Biochemist: The starting design is an antibody Fv against a bacterial carrier domain-containing protein.

Target: MLDNHPQILSVVQEVIHQSSGVSLDRITPESTLFDDLAIDSIDMVDILFNLERKYAIELKIGEIEQYSKAEMGNEPFEIDQVITEKGLEVLRRIIPEIDATKLVQGITIHDIIRLITVRSLANMVAVQIDKKNS

Starting design: VH: QVQLQESGPGLVKPSETLSLTCAVSGYSISSLFYLGWIRQPPGKGLEWIGSINKSGNTYYNPSLKSRVTISVDTSKNQFSLKLSSVTAADTAVYYCAGEDDPSVVPGNWGQGTLVTVSS VL: QSVLTQPPSVSAAPGQKVTISCSGSSSKIGRRLVSWYQQLPGTAPKLLIYDLFGRTSGIPDRFSGSKSGTSATLGITGLQTGDEADYYCGTVDSSKVLVFGGGTKLEIK

Here is the predicted structure of the unmutated complex.
Amino acid sequence: MLDNHPQILSVVQEVIHQSSGVSLDRITPESTLFDDLAIDSIDMVDILFNLERKYAIELKIGEIEQYSKAEMGNEPFEIDQVITEKGLEVLRRIIPEIDATKLVQGITIHDIIRLITVRSLANMVAVQIDKKNS
Amino acid sequence: QVQLQESGPGLVKPSETLSLTCAVSGYSISSLFYLGWIRQPPGKGLEWIGSINKSGNTYYNPSLKSRVTISVDTSKNQFSLKLSSVTAADTAVYYCAGEDDPSVVPGNWGQGTLVTVSS
Amino acid sequence: QSVLTQPPSVSAAPGQKVTISCSGSSSKIGRRLVSWYQQLPGTAPKLLIYDLFGRTSGIPDRFSGSKSGTSATLGITGLQTGDEADYYCGTVDSSKVLVFGGGTKLEIK
Repeated sequence: MLDNHPQILSVVQEVIHQSSGVSLDRITPESTLFDDLAIDSIDMVDILFNLERKYAIELKIGEIEQYSKAEMGNEPFEIDQVITEKGLEVLRRIIPEIDATKLVQGITIHDIIRLITVRSLANMVAVQIDKKNS
Repeated sequence: QVQLQESGPGLVKPSETLSLTCAVSGYSISSLFYLGWIRQPPGKGLEWIGSINKSGNTYYNPSLKSRVTISVDTSKNQFSLKLSSVTAADTAVYYCAGEDDPSVVPGNWGQGTLVTVSS
Repeated sequence: QSVLTQPPSVSAAPGQKVTISCSGSSSKIGRRLVSWYQQLPGTAPKLLIYDLFGRTSGIPDRFSGSKSGTSATLGITGLQTGDEADYYCGTVDSSKVLVFGGGTKLEIK
């Protein structure tokens, strides 16, 4: 978890700065990557690649739907791209890095990616480092 | 959903400037992560022309960049393409596209407009 | 010349599956944002697959995409006659330039 990795947050902030050109003083832990920092999906791919290489980990953000479906049994995760109530319960459990109060009825999988903050990304890195070392 | 419609002359003379406008509806153009132009010569594949992002930065196909300008008019909720010094090789269906997700690819496409370059 | 190579055509019967490849001359396709487009006859292209975000709204889950360091693949299962179209891959790298593949015609026989 992030508490066991005190340097990760600052490393993530620096990688975001280098990949996107956003000034460090704007990259706060609470900043959302896409909406607050205006990072686009190309910058995100580069950020993820650099973090994965630095820590020898995999950040499978593009696989949230697949990972969530594995927890659904026979129930649908989404209907017409809108996440079901059961799907939201699964997301709150398996991706605690995202603020659970933002996982409201009516959101899509694309909306979830827009909720990723600098702190959320740092937490995801910490979780994957912990999984690799166990 | 973002809706887009191209407009402009269907015929342009060689050496002149091809000028197209894309009207955006359903969203404020300033909220879109991607605004772009793509073309397709008759019977051929897709060729990306260029794009402008939410921050106002422009990006152009290197083979066209000396001749291309993309600009946005937020007051009209429109963006435009100018392609200078056209030849018959610029004859194509021209598409505008936009995207409200931070994917920054051409997600929602207009219907396309054929532009013929002929004397 | 195009840096993205797709087979010119593929064919399969209804109900079958098909894969369409997209390969570059560079080993860096895995670092690029890869997207897939369907162009039905006489229509504008339609985005099928975003990298990072998955399928576009309204696209059935029988369409899927994957990529590696050198190639990307569009998979289509349960083929229907309405899937007959041209399919394009597109890539974007850190320069923000989009390059399309040459396109693949899918024939349903």

How does it sit, numbering each chain sequentially?

Structural biologist: The heavy CDR3 lies against target Ser41, Ile42, His110 and Arg114. Light Leu33 and Leu52 cover the helix from target Ser41 to Val45, while basic light residues reach nearby carboxylates. Every structure and outcome here is a computed prediction, with no laboratory measurement behind it.

Biochemist: Light Lys96 pairs with target Asp40 and Asp43 and rests on Ile42. Does Lys96Arg improve predicted binding?

Structural biologist: Yes, and this mutant becomes the running best. Arginine keeps the same partners; its broader charged group may bridge two carboxylates more easily.

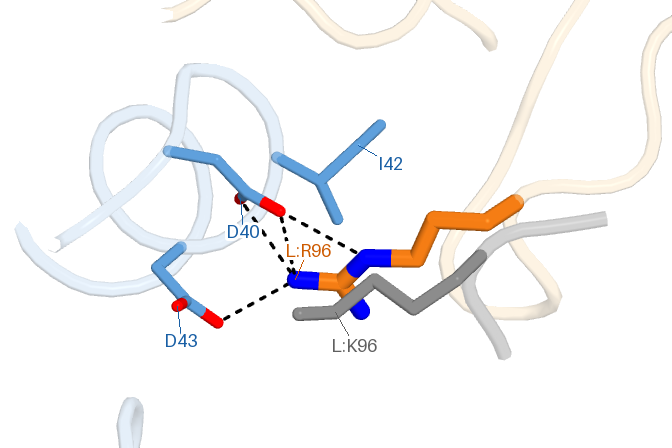
Light Lys96Arg beside target Asp40, Ile42 and Asp43, with the old side chain gray, the new orange and the target blue. Throughout, dashed lines are the polar contacts of just the one model drawn; the description keeps to bonds found in a majority of the models.

Biochemist: Heavy Phe33 lies against target Phe34 and Ala38, and light Arg55 sits near the similarly charged target Lys69. Would heavy Phe33Pro with light Arg55Pro disrupt binding?

Structural biologist: Yes, predicted binding suffers. Neither proline holds a contact, and heavy Asp101 and Pro102 let go of target Arg114. Proline may distort either loop.

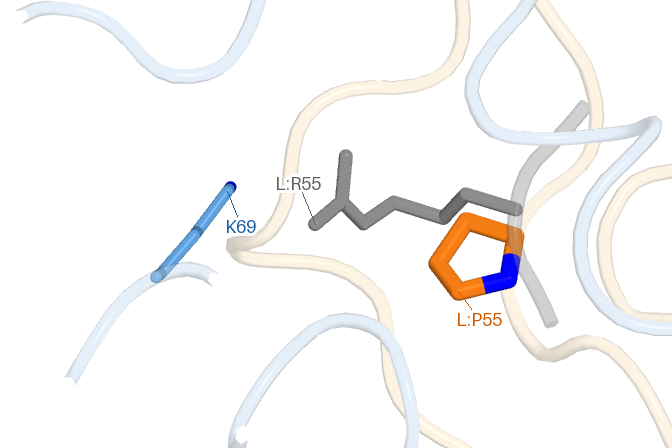
Light Arg55Pro beside target Lys69.

Biochemist: Heavy Asp101 forms a salt bridge with target Arg114. Is Asp101Glu better, worse or the same as the running best?

Structural biologist: About the same in the prediction, so aspartate stays. Glutamate keeps the bridge and leans on target His110, suggesting that charge matters more than length here.

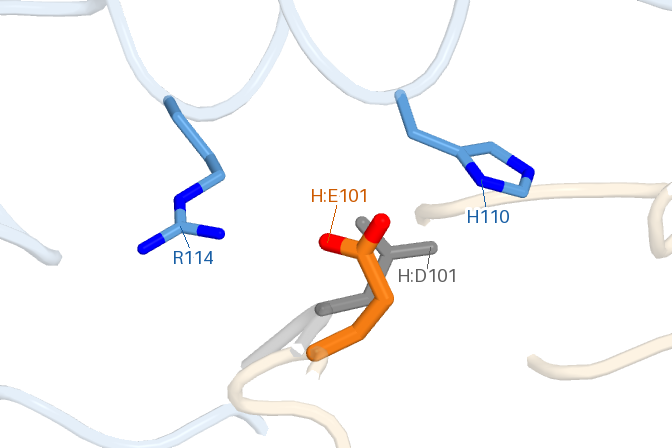
Heavy Asp101Glu beside target His110 and Arg114.

Biochemist: Heavy Ser103 grazes target Ser41, and heavy Val104 rests on target Asp40 and Ile42. What consequence does Ser103Thr with Val104His have?

Structural biologist: Essentially none for predicted binding, and neither is kept. Threonine gains a backbone hydrogen bond with target Ser41, while histidine keeps Ile42 but loses Asp40. Gain and loss may cancel.

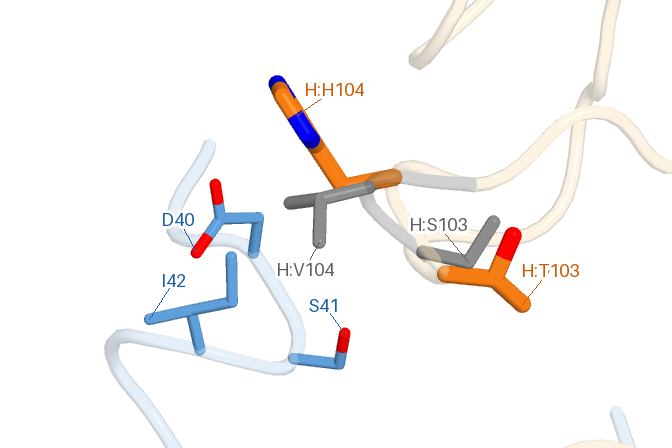
Heavy Val104His and Ser103Thr beside target Asp40, Ser41 and Ile42.

Biochemist: Heavy Phe33 contacts target Phe34 and Ala38, and light Ser94 skims target Ile42. Does heavy Phe33Tyr with light Ser94Ile retain less affinity than the running best?

Structural biologist: No, it is predicted to hold more, and both carry forward. Tyrosine only brushes target Asp35 and Arg114, and isoleucine only brushes Ser19, Ile42 and Asp43. These contacts don't explain the gain.

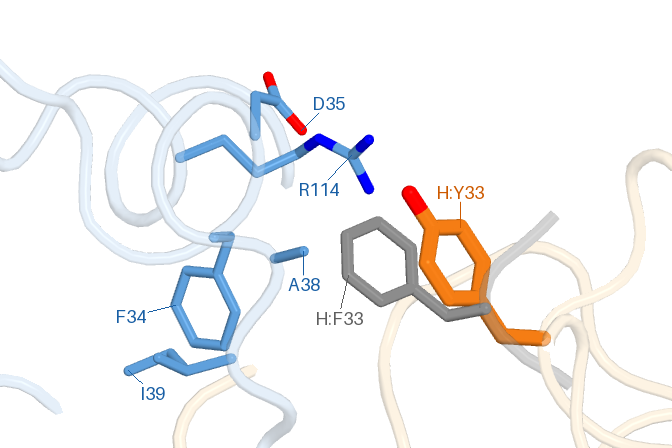
Heavy Phe33Tyr beside target Phe34, Asp35, Ala38 and Arg114.

Biochemist: Light Gly30 scarcely reaches target Val45 and Phe49, while light Ser57 lies against target Gln81. Does Gly30Arg with Ser57Gln improve binding?

Structural biologist: Yes, by prediction, making this the running best. Arginine forms a salt bridge with target Glu52. Glutamine only grazes target Asp80 and Gln81, though light Thr56 gains a backbone hydrogen bond with the latter. The new charge pair is a plausible cause, but neither replacement appears alone.

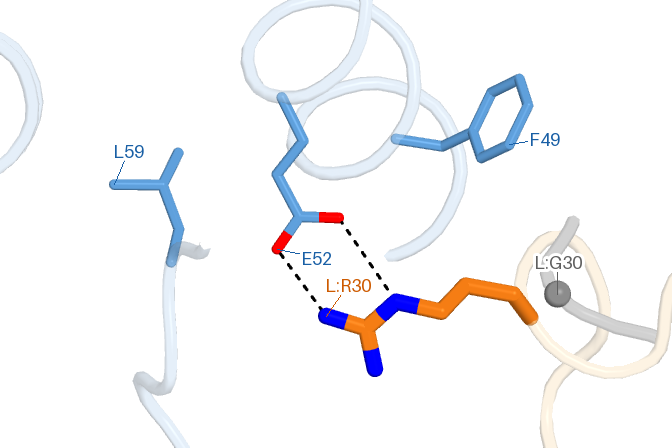
Light Gly30Arg beside target Phe49, Glu52 and Leu59.

Biochemist: Light Arg31 pairs with target Asp46 and rests on Phe49. Light Arg55 pairs with target Glu65 and Glu78. Would Arg31Tyr with Arg55Tyr disrupt binding?

Structural biologist: Yes, modelled binding weakens. The tyrosines lie against target Phe49 and Glu65 respectively, but all three salt bridges vanish. Aromatic packing apparently cannot substitute for charge on this acidic surface.

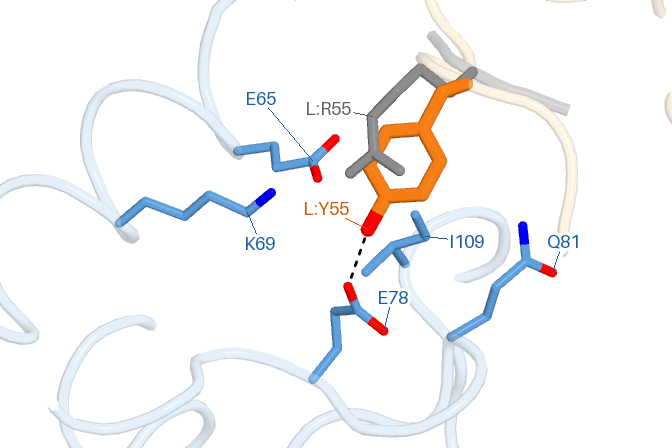
Light Arg55Tyr beside target Glu65, Lys69, Glu78 and Gln81.

Biochemist: Light Gly54 just meets target His110. Is Gly54Arg better, worse or the same as the running best?

Structural biologist: Far worse, as predicted. Arginine presses against target His110 and hydrogen-bonds to it, but heavy Asp101 loses its bonds to target His110 and Arg114, and heavy Pro102 also leaves that arginine. The bulky newcomer probably displaces the heavy CDR3.

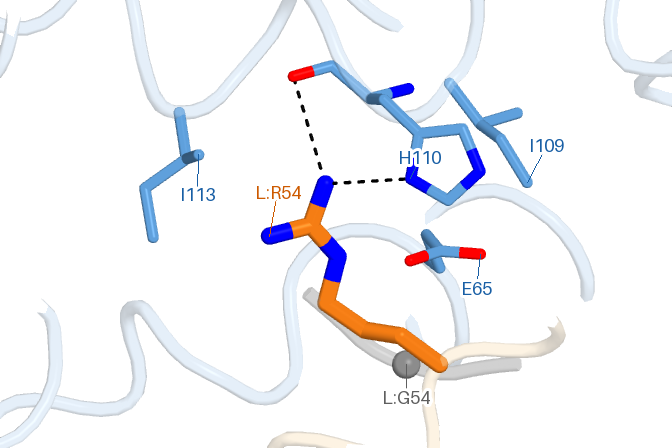
Light Gly54Arg beside target Glu65, Ile109, His110 and Ile113.

Biochemist: Light Leu33 covers target Ser41, Ile42 and Val45, and light Ile94 now rests on target Asp46. What consequence does Leu33Ser with Ile94Glu have?

Structural biologist: Predicted binding becomes weaker. Both new side chains make only glancing contact. Serine may be too small to cover the hydrophobic patch, and glutamate may be repelled by the target's aspartates; either could be responsible.

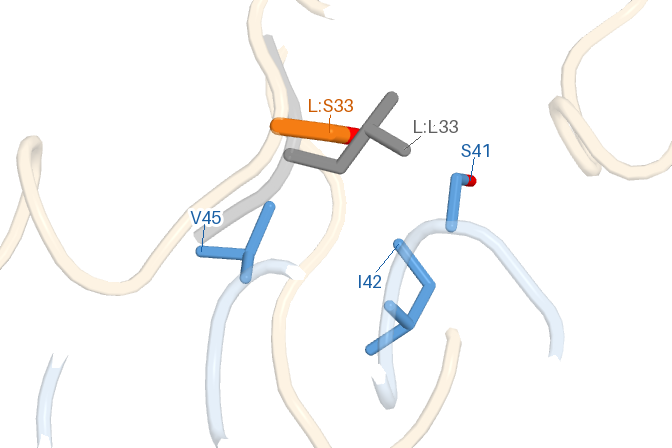
Light Leu33Ser beside target Ser41, Ile42 and Val45.

Biochemist: Light Asp51 hardly contacts target Val45. Does the Asp51Val mutant retain less affinity than the running best?

Structural biologist: Yes, it is computed to retain less. Valine merely skims target Gly62, and heavy Asp101 loses its bridge to target Arg114. The local contacts offer no explanation, so the effect may be indirect.

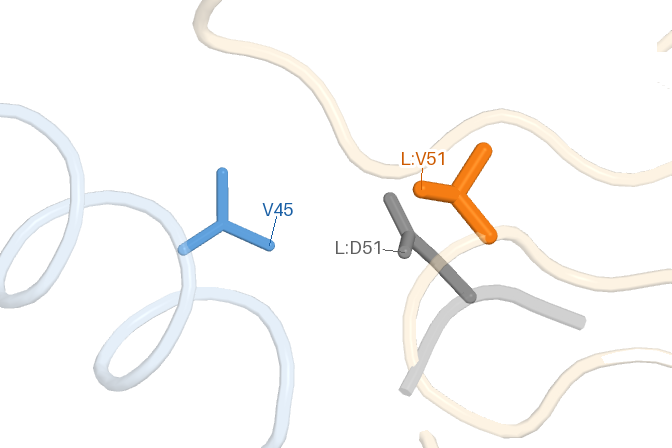
Light Asp51Val beside target Val45.

Biochemist: Back to light Leu33, on target Ser41, Ile42 and Val45. Does Leu33Phe improve binding?

Structural biologist: No, the prediction is roughly neutral, so leucine stays. The ring still covers target Ser41 and Val45, suggesting that a larger hydrophobic group is tolerated without adding anything.

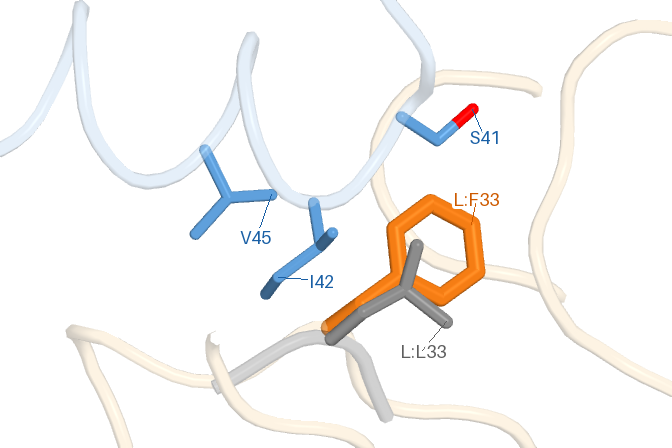
Light Leu33Phe beside target Ser41, Ile42 and Val45.

Biochemist: Heavy Ser103 brushes target Ser41, and light Gln57 brushes target Asp80 and Gln81. Would heavy Ser103Asp with the reversion light Gln57Ser disrupt binding?

Structural biologist: No, it enhances predicted binding, and both enter the running best. Aspartate nestles against target Ser41 and hydrogen-bonds to it, although heavy Pro102 gives up one bond there. Light Ser57 remains peripheral. A carboxylate suits a serine partner, which may explain the gain, but the reversion could contribute.

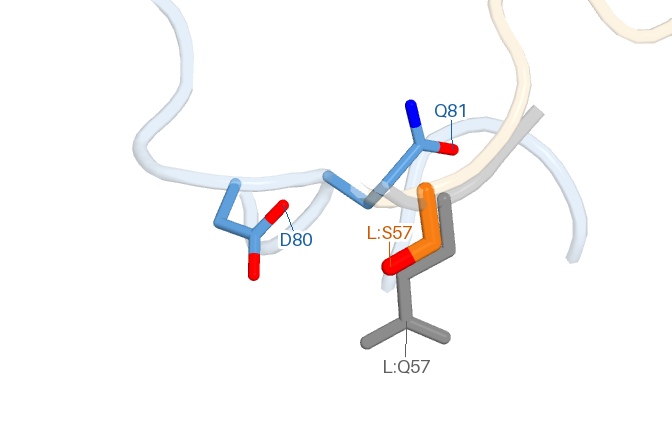
Light Gln57Ser beside target Asp80 and Gln81.

Biochemist: Light Leu33 and Leu52 share target Ser41 and Val45, and also touch Ile42 and Met44 respectively. Is light Leu33Phe with Leu52Phe better, worse or the same?

Structural biologist: Far worse in the prediction. Light Phe52 additionally reaches target Phe34 and Ile113, but light Phe33 leaves target Ser41, and heavy Asp103 and Val104 each lose a contact there. Since light Leu33Phe alone is neutral in the earlier background, crowding by the second ring, or both together, seems likely.

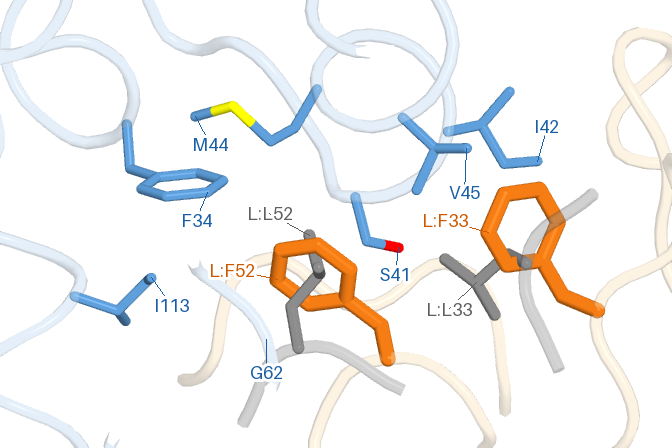
Light Leu52Phe and Leu33Phe beside target Phe34, Ser41, Ile42, Met44, Val45 and Ile113.

Biochemist: Light Thr56 grazes target Gln81. What consequence does Thr56Ala have?

Structural biologist: Predicted binding is about unchanged, and threonine stays. Alanine makes the same faint contact, so this side chain probably contributes little.

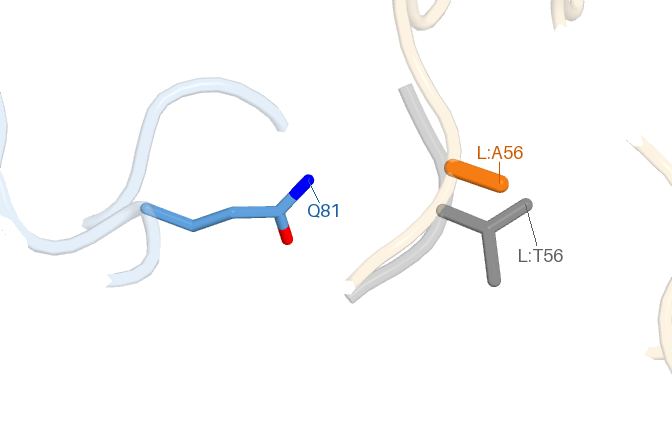
Light Thr56Ala beside target Gln81.

Biochemist: Heavy Asp103 hydrogen-bonds to target Ser41, and light Phe53 sits among target Phe34, His110, Ile113 and Arg114. Does heavy Asp103Leu with light Phe53Tyr retain less affinity than the running best?

Structural biologist: Yes, it is expected to retain less. Leucine cannot make that hydrogen bond, tyrosine keeps only target His110 and Ile113, and heavy Asp101 loses its salt bridge. Either the missing carboxylate or the added hydroxyl could be the cause.

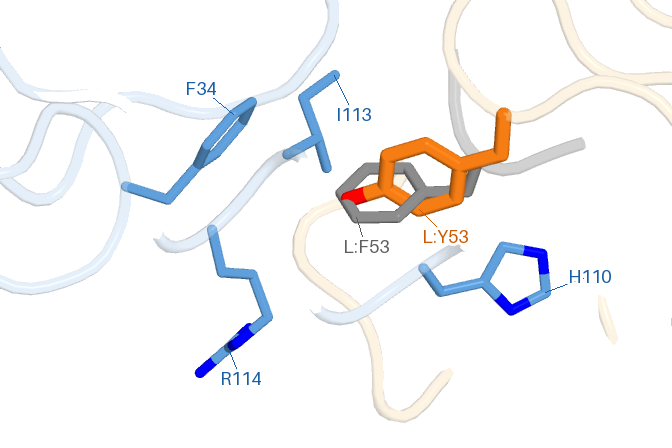
Light Phe53Tyr beside target Phe34, His110, Ile113 and Arg114.

Biochemist: Which design is best overall?

Structural biologist: The one carrying heavy Phe33Tyr and Ser103Asp with light Gly30Arg, Ser94Ile and Lys96Arg. It is predicted to bind far better than the start, with a confidently modelled interface.

Its sequence is: VH: QVQLQESGPGLVKPSETLSLTCAVSGYSISSLYYLGWIRQPPGKGLEWIGSINKSGNTYYNPSLKSRVTISVDTSKNQFSLKLSSVTAADTAVYYCAGEDDPDVVPGNWGQGTLVTVSS VL: QSVLTQPPSVSAAPGQKVTISCSGSSSKIRRRLVSWYQQLPGTAPKLLIYDLFGRTSGIPDRFSGSKSGTSATLGITGLQTGDEADYYCGTVDISRVLVFGGGTKLEIK

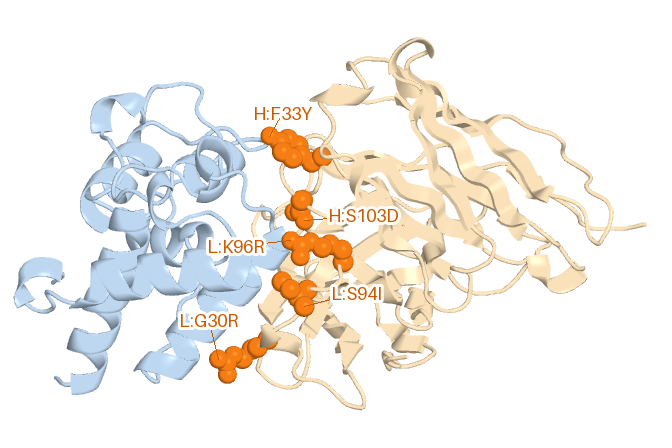
The final complex, with the target pale blue, the binder pale orange and side chains that differ from the start as orange spheres.

Biochemist: So what does this target want from a binder?

Structural biologist: The predictions favor arginines facing its acidic residues: light 30 at target Glu52, light 31 at Asp46, light 55 at Glu65 and Glu78, and light 96 at Asp40 and Asp43. In the heavy CDR3, they favor an acid at 101 for target Arg114 and aspartate at 103 for target Ser41, with heavy Pro102 and Val104 packed alongside. Leucines at light 33 and 52 suit the helix around target Val45, and phenylalanine at light 53 suits the patch around target Ile113.

They disfavor bulk at light 54, paired aromatic rings at light 33 and 52, and valine at light 51. Judging only from double mutants, they also discourage prolines at heavy 33 and light 55, tyrosines in place of the bridging arginines, and polar replacements at light 33 and 94. Above all, they favor leaving the heavy CDR3 seated: both of the largest predicted losses add contacts while loosening that loop's hold.